Substitutions in an antibody against nucleoside 2-deoxyribosyltransferase

The target is nucleoside 2-deoxyribosyltransferase from Trypanosomatidae: MRKIYIAGPAVFNPDMGASYYNKVRELLKKENVMPLIPTDNEATGALDIRQKNIQMIKDCDAVIADLSPFRGHEPDCGTAFEVGYAAALNKMVLTFTSDRRNMREKYGSEVDKDNLRVEGFGLPFNLMLYDGVEVFDSFESAFKYFLANFPSK

The starting antibody Fv, numbered sequentially along each chain, is: VH: EVQLLESGGGLVQPGGSLRLSCAASGISDFDETTFYWVRQAPGKGLEWIGSIDPGLGSYTYYADSAKGRFTISRDNSKNTLYLQMNSLRAEDTAVYYCARPLGWANLAFKLWGQGTLVTVSS VL: DIQMTQSPSSLSASVGDRVTITCQASESLGYDLLAWYQQKPGKAPKLLIYRASSLRSGVPSRFSGSGSGTDFTLTISSLQPEDFATYYCQQVYYDDGYIFTFGGGTKVEIK

In silico complex, binder last:
Amino acid sequence: MRKIYIAGPAVFNPDMGASYYNKVRELLKKENVMPLIPTDNEATGALDIRQKNIQMIKDCDAVIADLSPFRGHEPDCGTAFEVGYAAALNKMVLTFTSDRRNMREKYGSEVDKDNLRVEGFGLPFNLMLYDGVEVFDSFESAFKYFLANFPSK
Amino acid sequence: EVQLLESGGGLVQPGGSLRLSCAASGISDFDETTFYWVRQAPGKGLEWIGSIDPGLGSYTYYADSAKGRFTISRDNSKNTLYLQMNSLRAEDTAVYYCARPLGWANLAFKLWGQGTLVTVSS
Amino acid sequence: DIQMTQSPSSLSASVGDRVTITCQASESLGYDLLAWYQQKPGKAPKLLIYRASSLRSGVPSRFSGSGSGTDFTLTISSLQPEDFATYYCQQVYYDDGYIFTFGGGTKVEIK
Repeated sequence: MRKIYIAGPAVFNPDMGASYYNKVRELLKKENVMPLIPTDNEATGALDIRQKNIQMIKDCDAVIADLSPFRGHEPDCGTAFEVGYAAALNKMVLTFTSDRRNMREKYGSEVDKDNLRVEGFGLPFNLMLYDGVEVFDSFESAFKYFLANFPSK
Repeated sequence: EVQLLESGGGLVQPGGSLRLSCAASGISDFDETTFYWVRQAPGKGLEWIGSIDPGLGSYTYYADSAKGRFTISRDNSKNTLYLQMNSLRAEDTAVYYCARPLGWANLAFKLWGQGTLVTVSS
Repeated sequence: DIQMTQSPSSLSASVGDRVTITCQASESLGYDLLAWYQQKPGKAPKLLIYRASSLRSGVPSRFSGSGSGTDFTLTISSLQPEDFATYYCQQVYYDDGYIFTFGGGTKVEIK
């Protein structure tokens, strides 16, 4: 059974991601794909949470990562770590964002409020998170790409 | 095996005070764990009383029935949770449980103590 | 505050019966953080189901949870002697901190 690690900051919503993860479970079940969801463990300590999530990334066939703006214009840094970790393991990494405007459009300037330069590569987030695969606008569109490019036999 | 054990229950007069303790054993992550207090009046249902955040316990949360009268605290060096109850009333008569969640992102009450009886009576 | 109405308050059943218990919230929060607990006399409650339908590890598969929004159901597919107990639902919702509300309970008695 194909496995997808569900990366993103949904756990920080008041429902701890329940609404989002239930939709993900429904979509993946229809296609006989197993979601590896960060909240599906009984971890309470930070190191235990980290170790269990890393193990899910090791076990997955692909990562679908929500790189939507989180607490500002930038993606969640925990999700960015998971993208990088999965890339180092040569996993298929698919990303989506709710805001596909390029960085300079998001900040409205070539510098931010602290006069730090805003990158101008036409990307919707930091260049280290882009690997050449299309940045999708939804989980569903990223999942369609997975199904087309990681078929069950 | 992780266990929670409440103590400090007993008979107290209306208007009195009582401090309950909840000792955790077999736990390696006490300081990273949220804890709850829940009570059950004789022959009645369950009522959540309050919660305390991990770490120093700087954030506590209370049901309306407990606000202003009850205080939850923790001593991480002793793996012990406390419930200070003041201005006690007859309706506070109950078995008091401490509990912990499944995990950081799963708040259902996984582990419960055996409970300690508080009786508020003249 | 969200009110939890649990029904029935009690029922009598025989071993092997299918038992259904319902829990209704006074309003929907758009997410289903509902738990079910079993309590035997003189004992603390035990967690059976969380997130409406997720079975706690070690709980027999004859227990199942379903529902969403305001209406939730606990089902025991074939009642066993050890299942005679009181059952509680629990909703959690966020309102400047997490608030937990229990249903009034359902006592399942031997017929």

All structures and binding effects here are computed predictions, and none come from measurements.

We begin with H:L102Y + H:A105I, where H: marks the heavy chain, L: the light chain, and target residues carry no prefix. Both positions lie in CDR-H3, with the leucine resting against E42 and the alanine against T39. For this pair, the model expects binding to fall sharply. It finds no convincing bound arrangement, perhaps because there is too little room for one or both larger side chains. The starting design remains the baseline, our point of comparison.

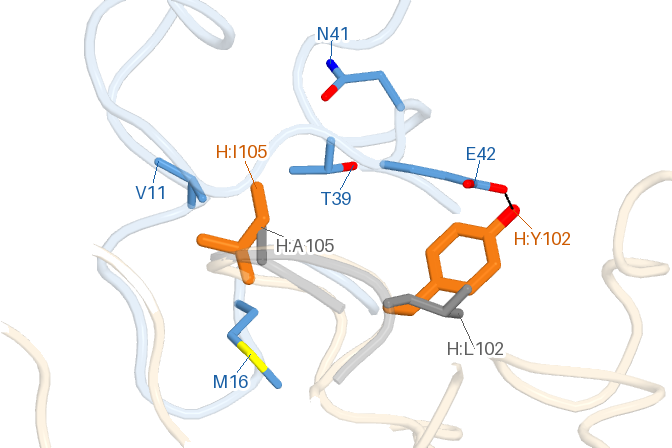
H:A105I and H:L102Y near T39 and E42, with old side chains in gray, new ones in orange and target residues in blue. Throughout, dashed lines are the polar contacts of just the one model drawn; the description keeps to bonds found in a majority of the models.

Next is H:W104F + H:K110N, also in CDR-H3. The tryptophan packs against V11, F12 and I49 and forms a backbone-to-backbone hydrogen bond with A43, while the lysine makes a salt bridge with E42. The pair appears to impair predicted binding. Phenylalanine keeps V11 and I49 but loses F12 and the hydrogen bond, and asparagine finds no stable partner. Either the smaller ring or the missing charge could be responsible.

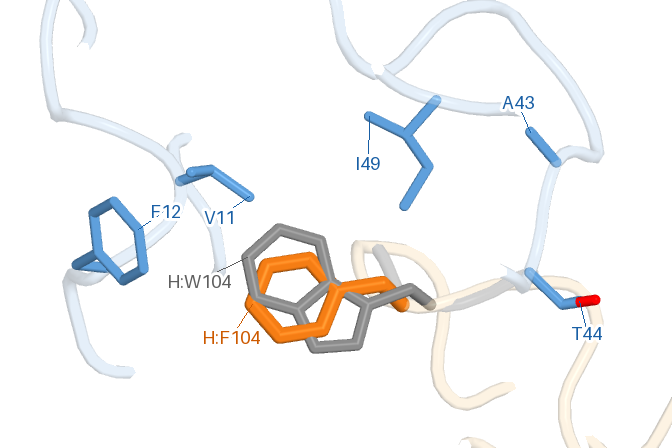
H:W104F with V11, F12, A43 and I49.

In H:L102G + H:L107Y, the two CDR-H3 leucines being replaced touch E42 and M16, respectively. If you make these substitutions, predicted binding goes far down. No reliable complex emerges. Glycine removes a side chain and loosens the loop, while tyrosine adds bulk beside M16, and either might disturb the fit.

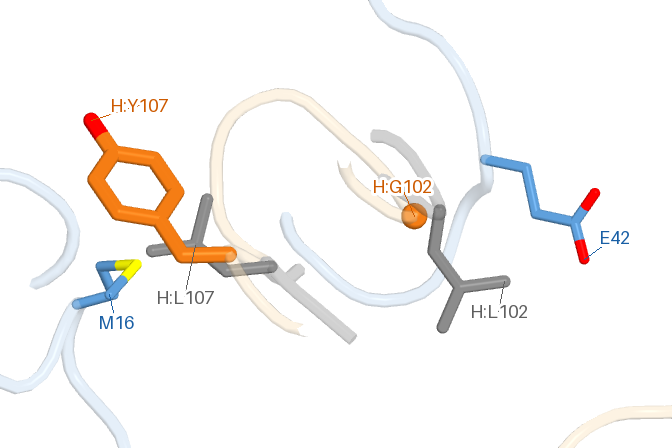
H:L107Y and H:L102G near M16 and E42.

H:L102P + L:L33F changes the leucine on E42 and a CDR-L1 leucine lying against D15 and M16. The model expects binding to fall. Both new residues keep those partners, and L:Y98 now reaches M16, but the H:N106 hydrogen bond to the T39 backbone and the L:R56 salt bridge with E42 disappear. The rigid proline or the larger ring may shift neighbouring loops.

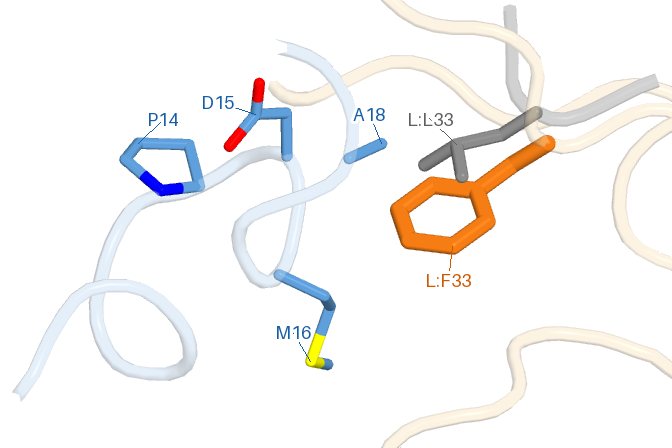
L:L33F with P14, D15, M16 and A18.

H:L102H + H:W104Y alters the E42 contact together with the tryptophan on V11, F12 and I49. This appears to impair predicted binding severely. The model cannot place the antibody with confidence, so there are no new contacts to read. One possibility is that tyrosine, smaller and bearing a hydroxyl, suits that hydrophobic patch poorly, though histidine may contribute too.

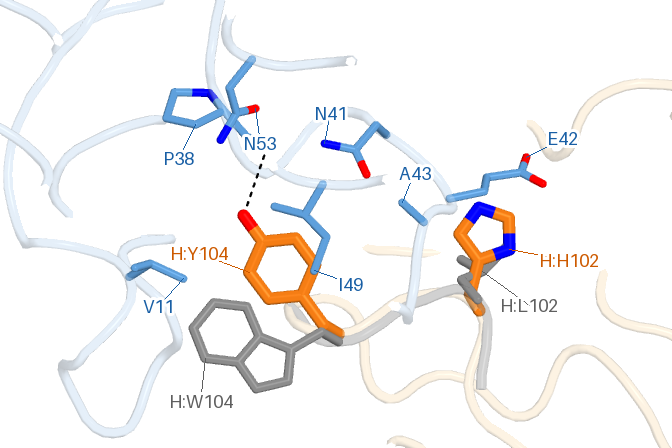
H:W104Y and H:L102H near V11, E42, A43 and I49.

H:R100S + L:R51Y replaces two arginines. The first, in CDR-H3, only grazes T44; the second, in CDR-L2, forms a salt bridge with D40 but sits near the like-charged R25. If you make both changes, computed binding drops steeply. The binding mode becomes uncertain. Losing the D40 pairing may outweigh any relief from repulsion, or H:R100 may help support its loop.

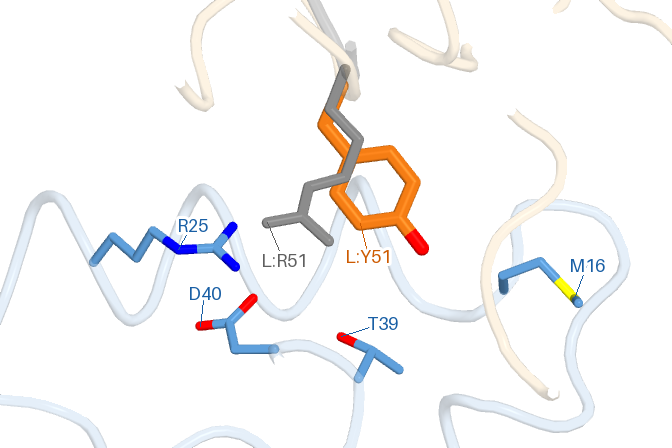
L:R51Y with R25, T39 and D40.

Consider H:L107R + L:R56K, where the leucine packs against M16 and the CDR-L2 arginine pairs with E42. Here the model expects a large fall in binding. The new arginine still lies on M16, the lysine hardly reaches E42, and H:D29 gains a hydrogen bond to the G45 backbone. A charge beside hydrophobic methionine is plausibly costly, and lysine keeps arginine's charge without its reach.

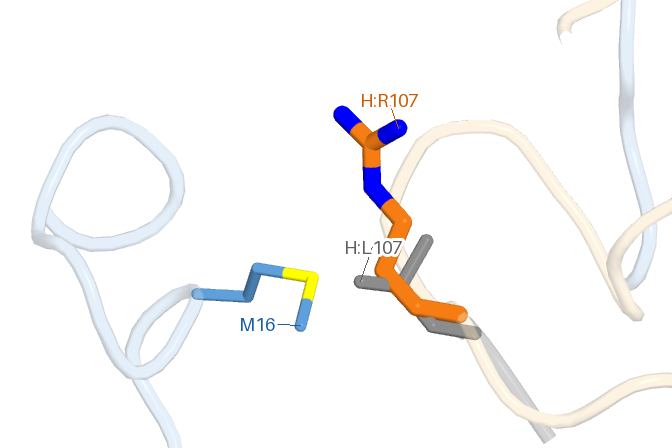
H:L107R with M16.

H:D29W + H:N106F replaces two hydrogen-bonding residues: the CDR-H1 aspartate bonds to T44, and the CDR-H3 asparagine to the backbone of T39 and N41. The pair appears to weaken predicted binding greatly. Tryptophan just brushes T44, and phenylalanine lies against T39 and N41 without bonding to them. L:Y98 gains M16, while L:R56 loses its salt bridge. Packing is probably a poor replacement for hydrogen bonds on this polar stretch.

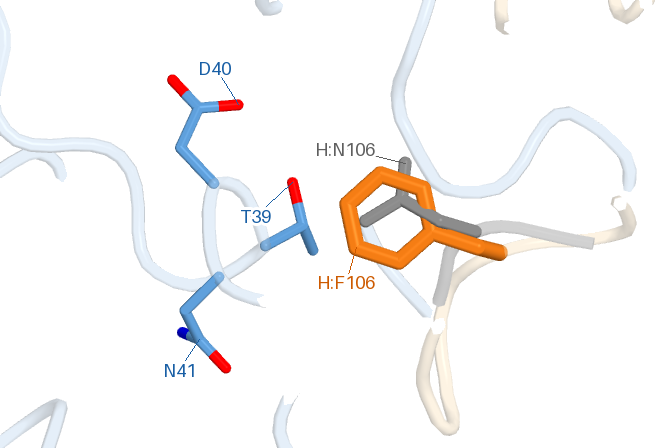
H:N106F with T39, D40 and N41.

H:A105S + H:K110H changes the alanine on T39 and the lysine paired with E42. With these substitutions, predicted binding goes down. Serine still touches T39 and H:D29 picks up the G45 backbone, but the mostly uncharged histidine makes no lasting contact. Both replacements of H:K110 lose the salt bridge and accompany a decline, suggesting that the charge matters, although neither is tested alone.

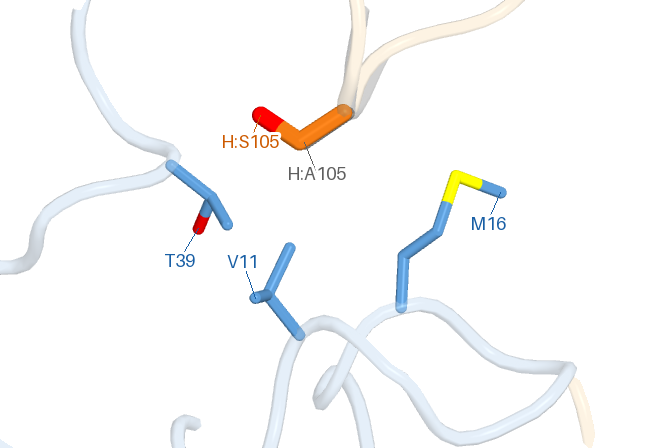
H:A105S with V11, M16 and T39.

In L:R56K + L:Y94Q, the arginine pairs with E42 and the CDR-L3 tyrosine packs against P14. The model expects binding to fall a long way. It settles on no dependable arrangement. Aromatic rings stack well on proline, which glutamine cannot imitate, but L:R56K also appears in an earlier large loss, so the cause is ambiguous.

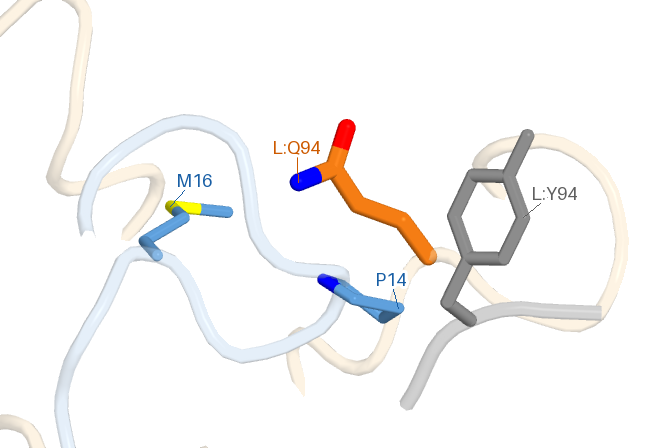
L:Y94Q with P14 and M16.

H:N106L + L:Y98I replaces the asparagine bonded to T39 and N41, and a CDR-L3 tyrosine that both packs on P14 and bonds to its backbone. This appears to impair predicted binding. Leucine only skims T39, N41 and E42, isoleucine has no steady partner, and the L:R56 salt bridge goes. H:T33 and H:R100 gain contact with T44, and L:Y31 with P14, but these seemingly cannot make up for the lost backbone bonds.

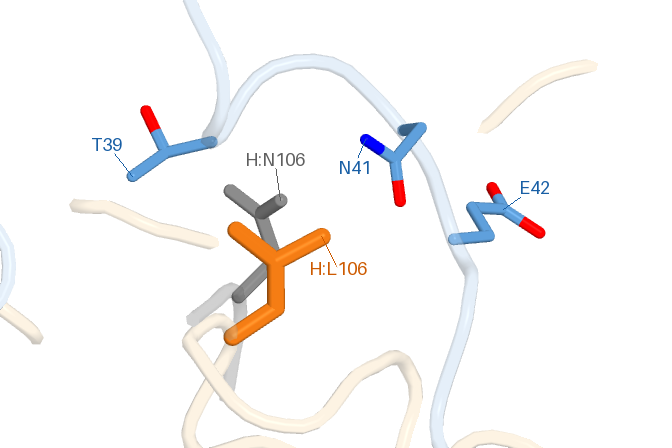
H:N106L with T39, N41 and E42.

H:T33I + L:Y94L changes a CDR-H1 threonine at the fringe of T44 and the tyrosine on P14. If you make this pair, predicted binding goes down sharply. No credible complex is found. Hydrophobicity without a flat ring may be insufficient at P14, though the isoleucine could also be at fault.

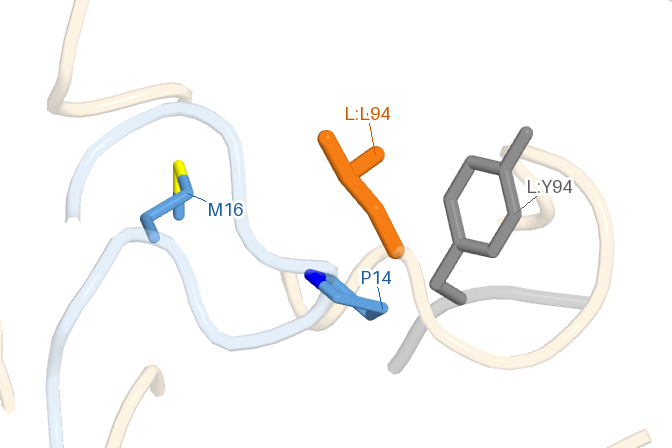
L:Y94L with P14 and M16.

H:L102Y + H:L107F returns to the leucines on E42 and M16. The model expects a steep fall in binding. Again the antibody has no well-defined placement. Every design with an aromatic ring at either position has behaved this way, hinting at limited space. None of the substitutions so far is carried forward.

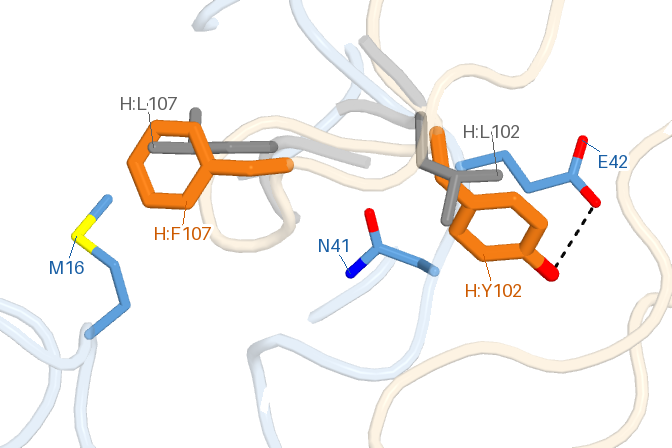
H:L102Y and H:L107F near M16, N41 and E42.

In H:G103A + L:Y94F, the CDR-H3 glycine lightly touches E42, A43 and T44, and the tyrosine rests on P14. The pair appears to improve predicted binding and becomes the baseline. Alanine packs against E42, phenylalanine stays on P14, and H:W104 gains T44. The methyl group may fill a gap or steady the loop, while P14 seems to need the ring more than the hydroxyl. The gain comes despite losing the H:N106 bond to T39 and the L:R56 salt bridge, so those losses alone are unlikely to explain the earlier declines.

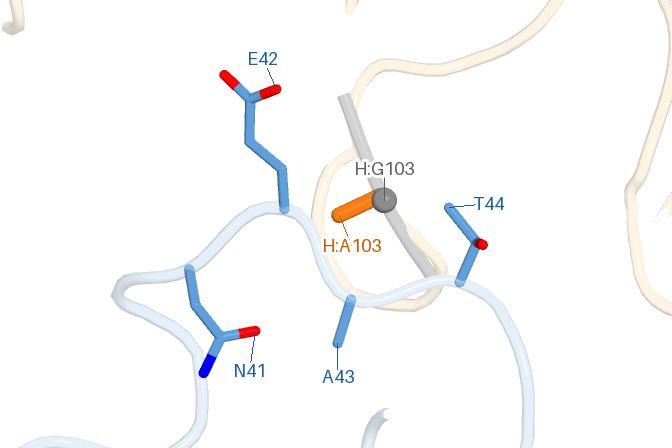
H:G103A with N41, E42, A43 and T44.

On this baseline, H:A103S + L:Y31G changes the alanine on E42 and a CDR-L1 tyrosine lying against D15. If you make both substitutions, predicted binding goes up, and they are carried forward. Serine keeps the E42 contact, the glycine backbone forms a hydrogen bond with S19, and H:W104 leaves T44. Removing the ring may let CDR-L1 approach the helix holding S19, though serine's share of the gain cannot be separated.

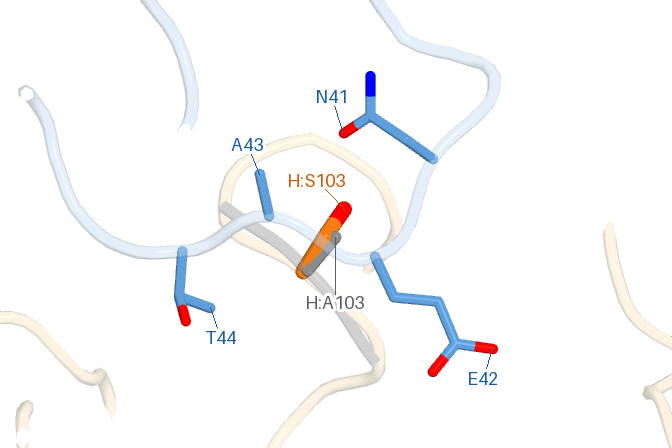
H:A103S with N41, E42, A43 and T44.

The best design overall carries H:G103S + L:Y31G + L:Y94F and is predicted to bind better than the start, with moderate confidence in its interface. Its sequence is: VH: EVQLLESGGGLVQPGGSLRLSCAASGISDFDETTFYWVRQAPGKGLEWIGSIDPGLGSYTYYADSAKGRFTISRDNSKNTLYLQMNSLRAEDTAVYYCARPLSWANLAFKLWGQGTLVTVSS VL: DIQMTQSPSSLSASVGDRVTITCQASESLGGDLLAWYQQKPGKAPKLLIYRASSLRSGVPSRFSGSGSGTDFTLTISSLQPEDFATYYCQQVYFDDGYIFTFGGGTKVEIK

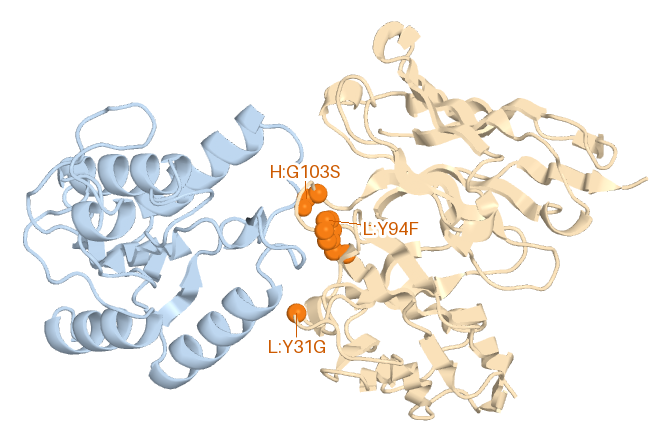
The final complex, with the target in pale blue, the binder in pale orange and side chains that differ from the start as orange spheres.

The predictions favor a binder centred on CDR-H3, with tryptophan at H:104 covering V11, F12 and I49, leucines at H:102 and H:107 against E42 and M16, and small residues at H:103 and H:105. Along the target's loop from T39 to G45, they favor hydrogen bonding from H:N106 and H:D29, and positive charges at H:110 and L:51 facing E42 and D40. On the light chain, they favor aromatic rings at L:94 and L:98 against P14, and glycine at L:31 near S19.

They argue against rings at H:102 or H:107, hydrophobic replacements for the hydrogen-bonding residues, and lysine at L:56, even though the arginine's salt bridge seems dispensable. Since every design changes two positions at once, each of these preferences remains an inference.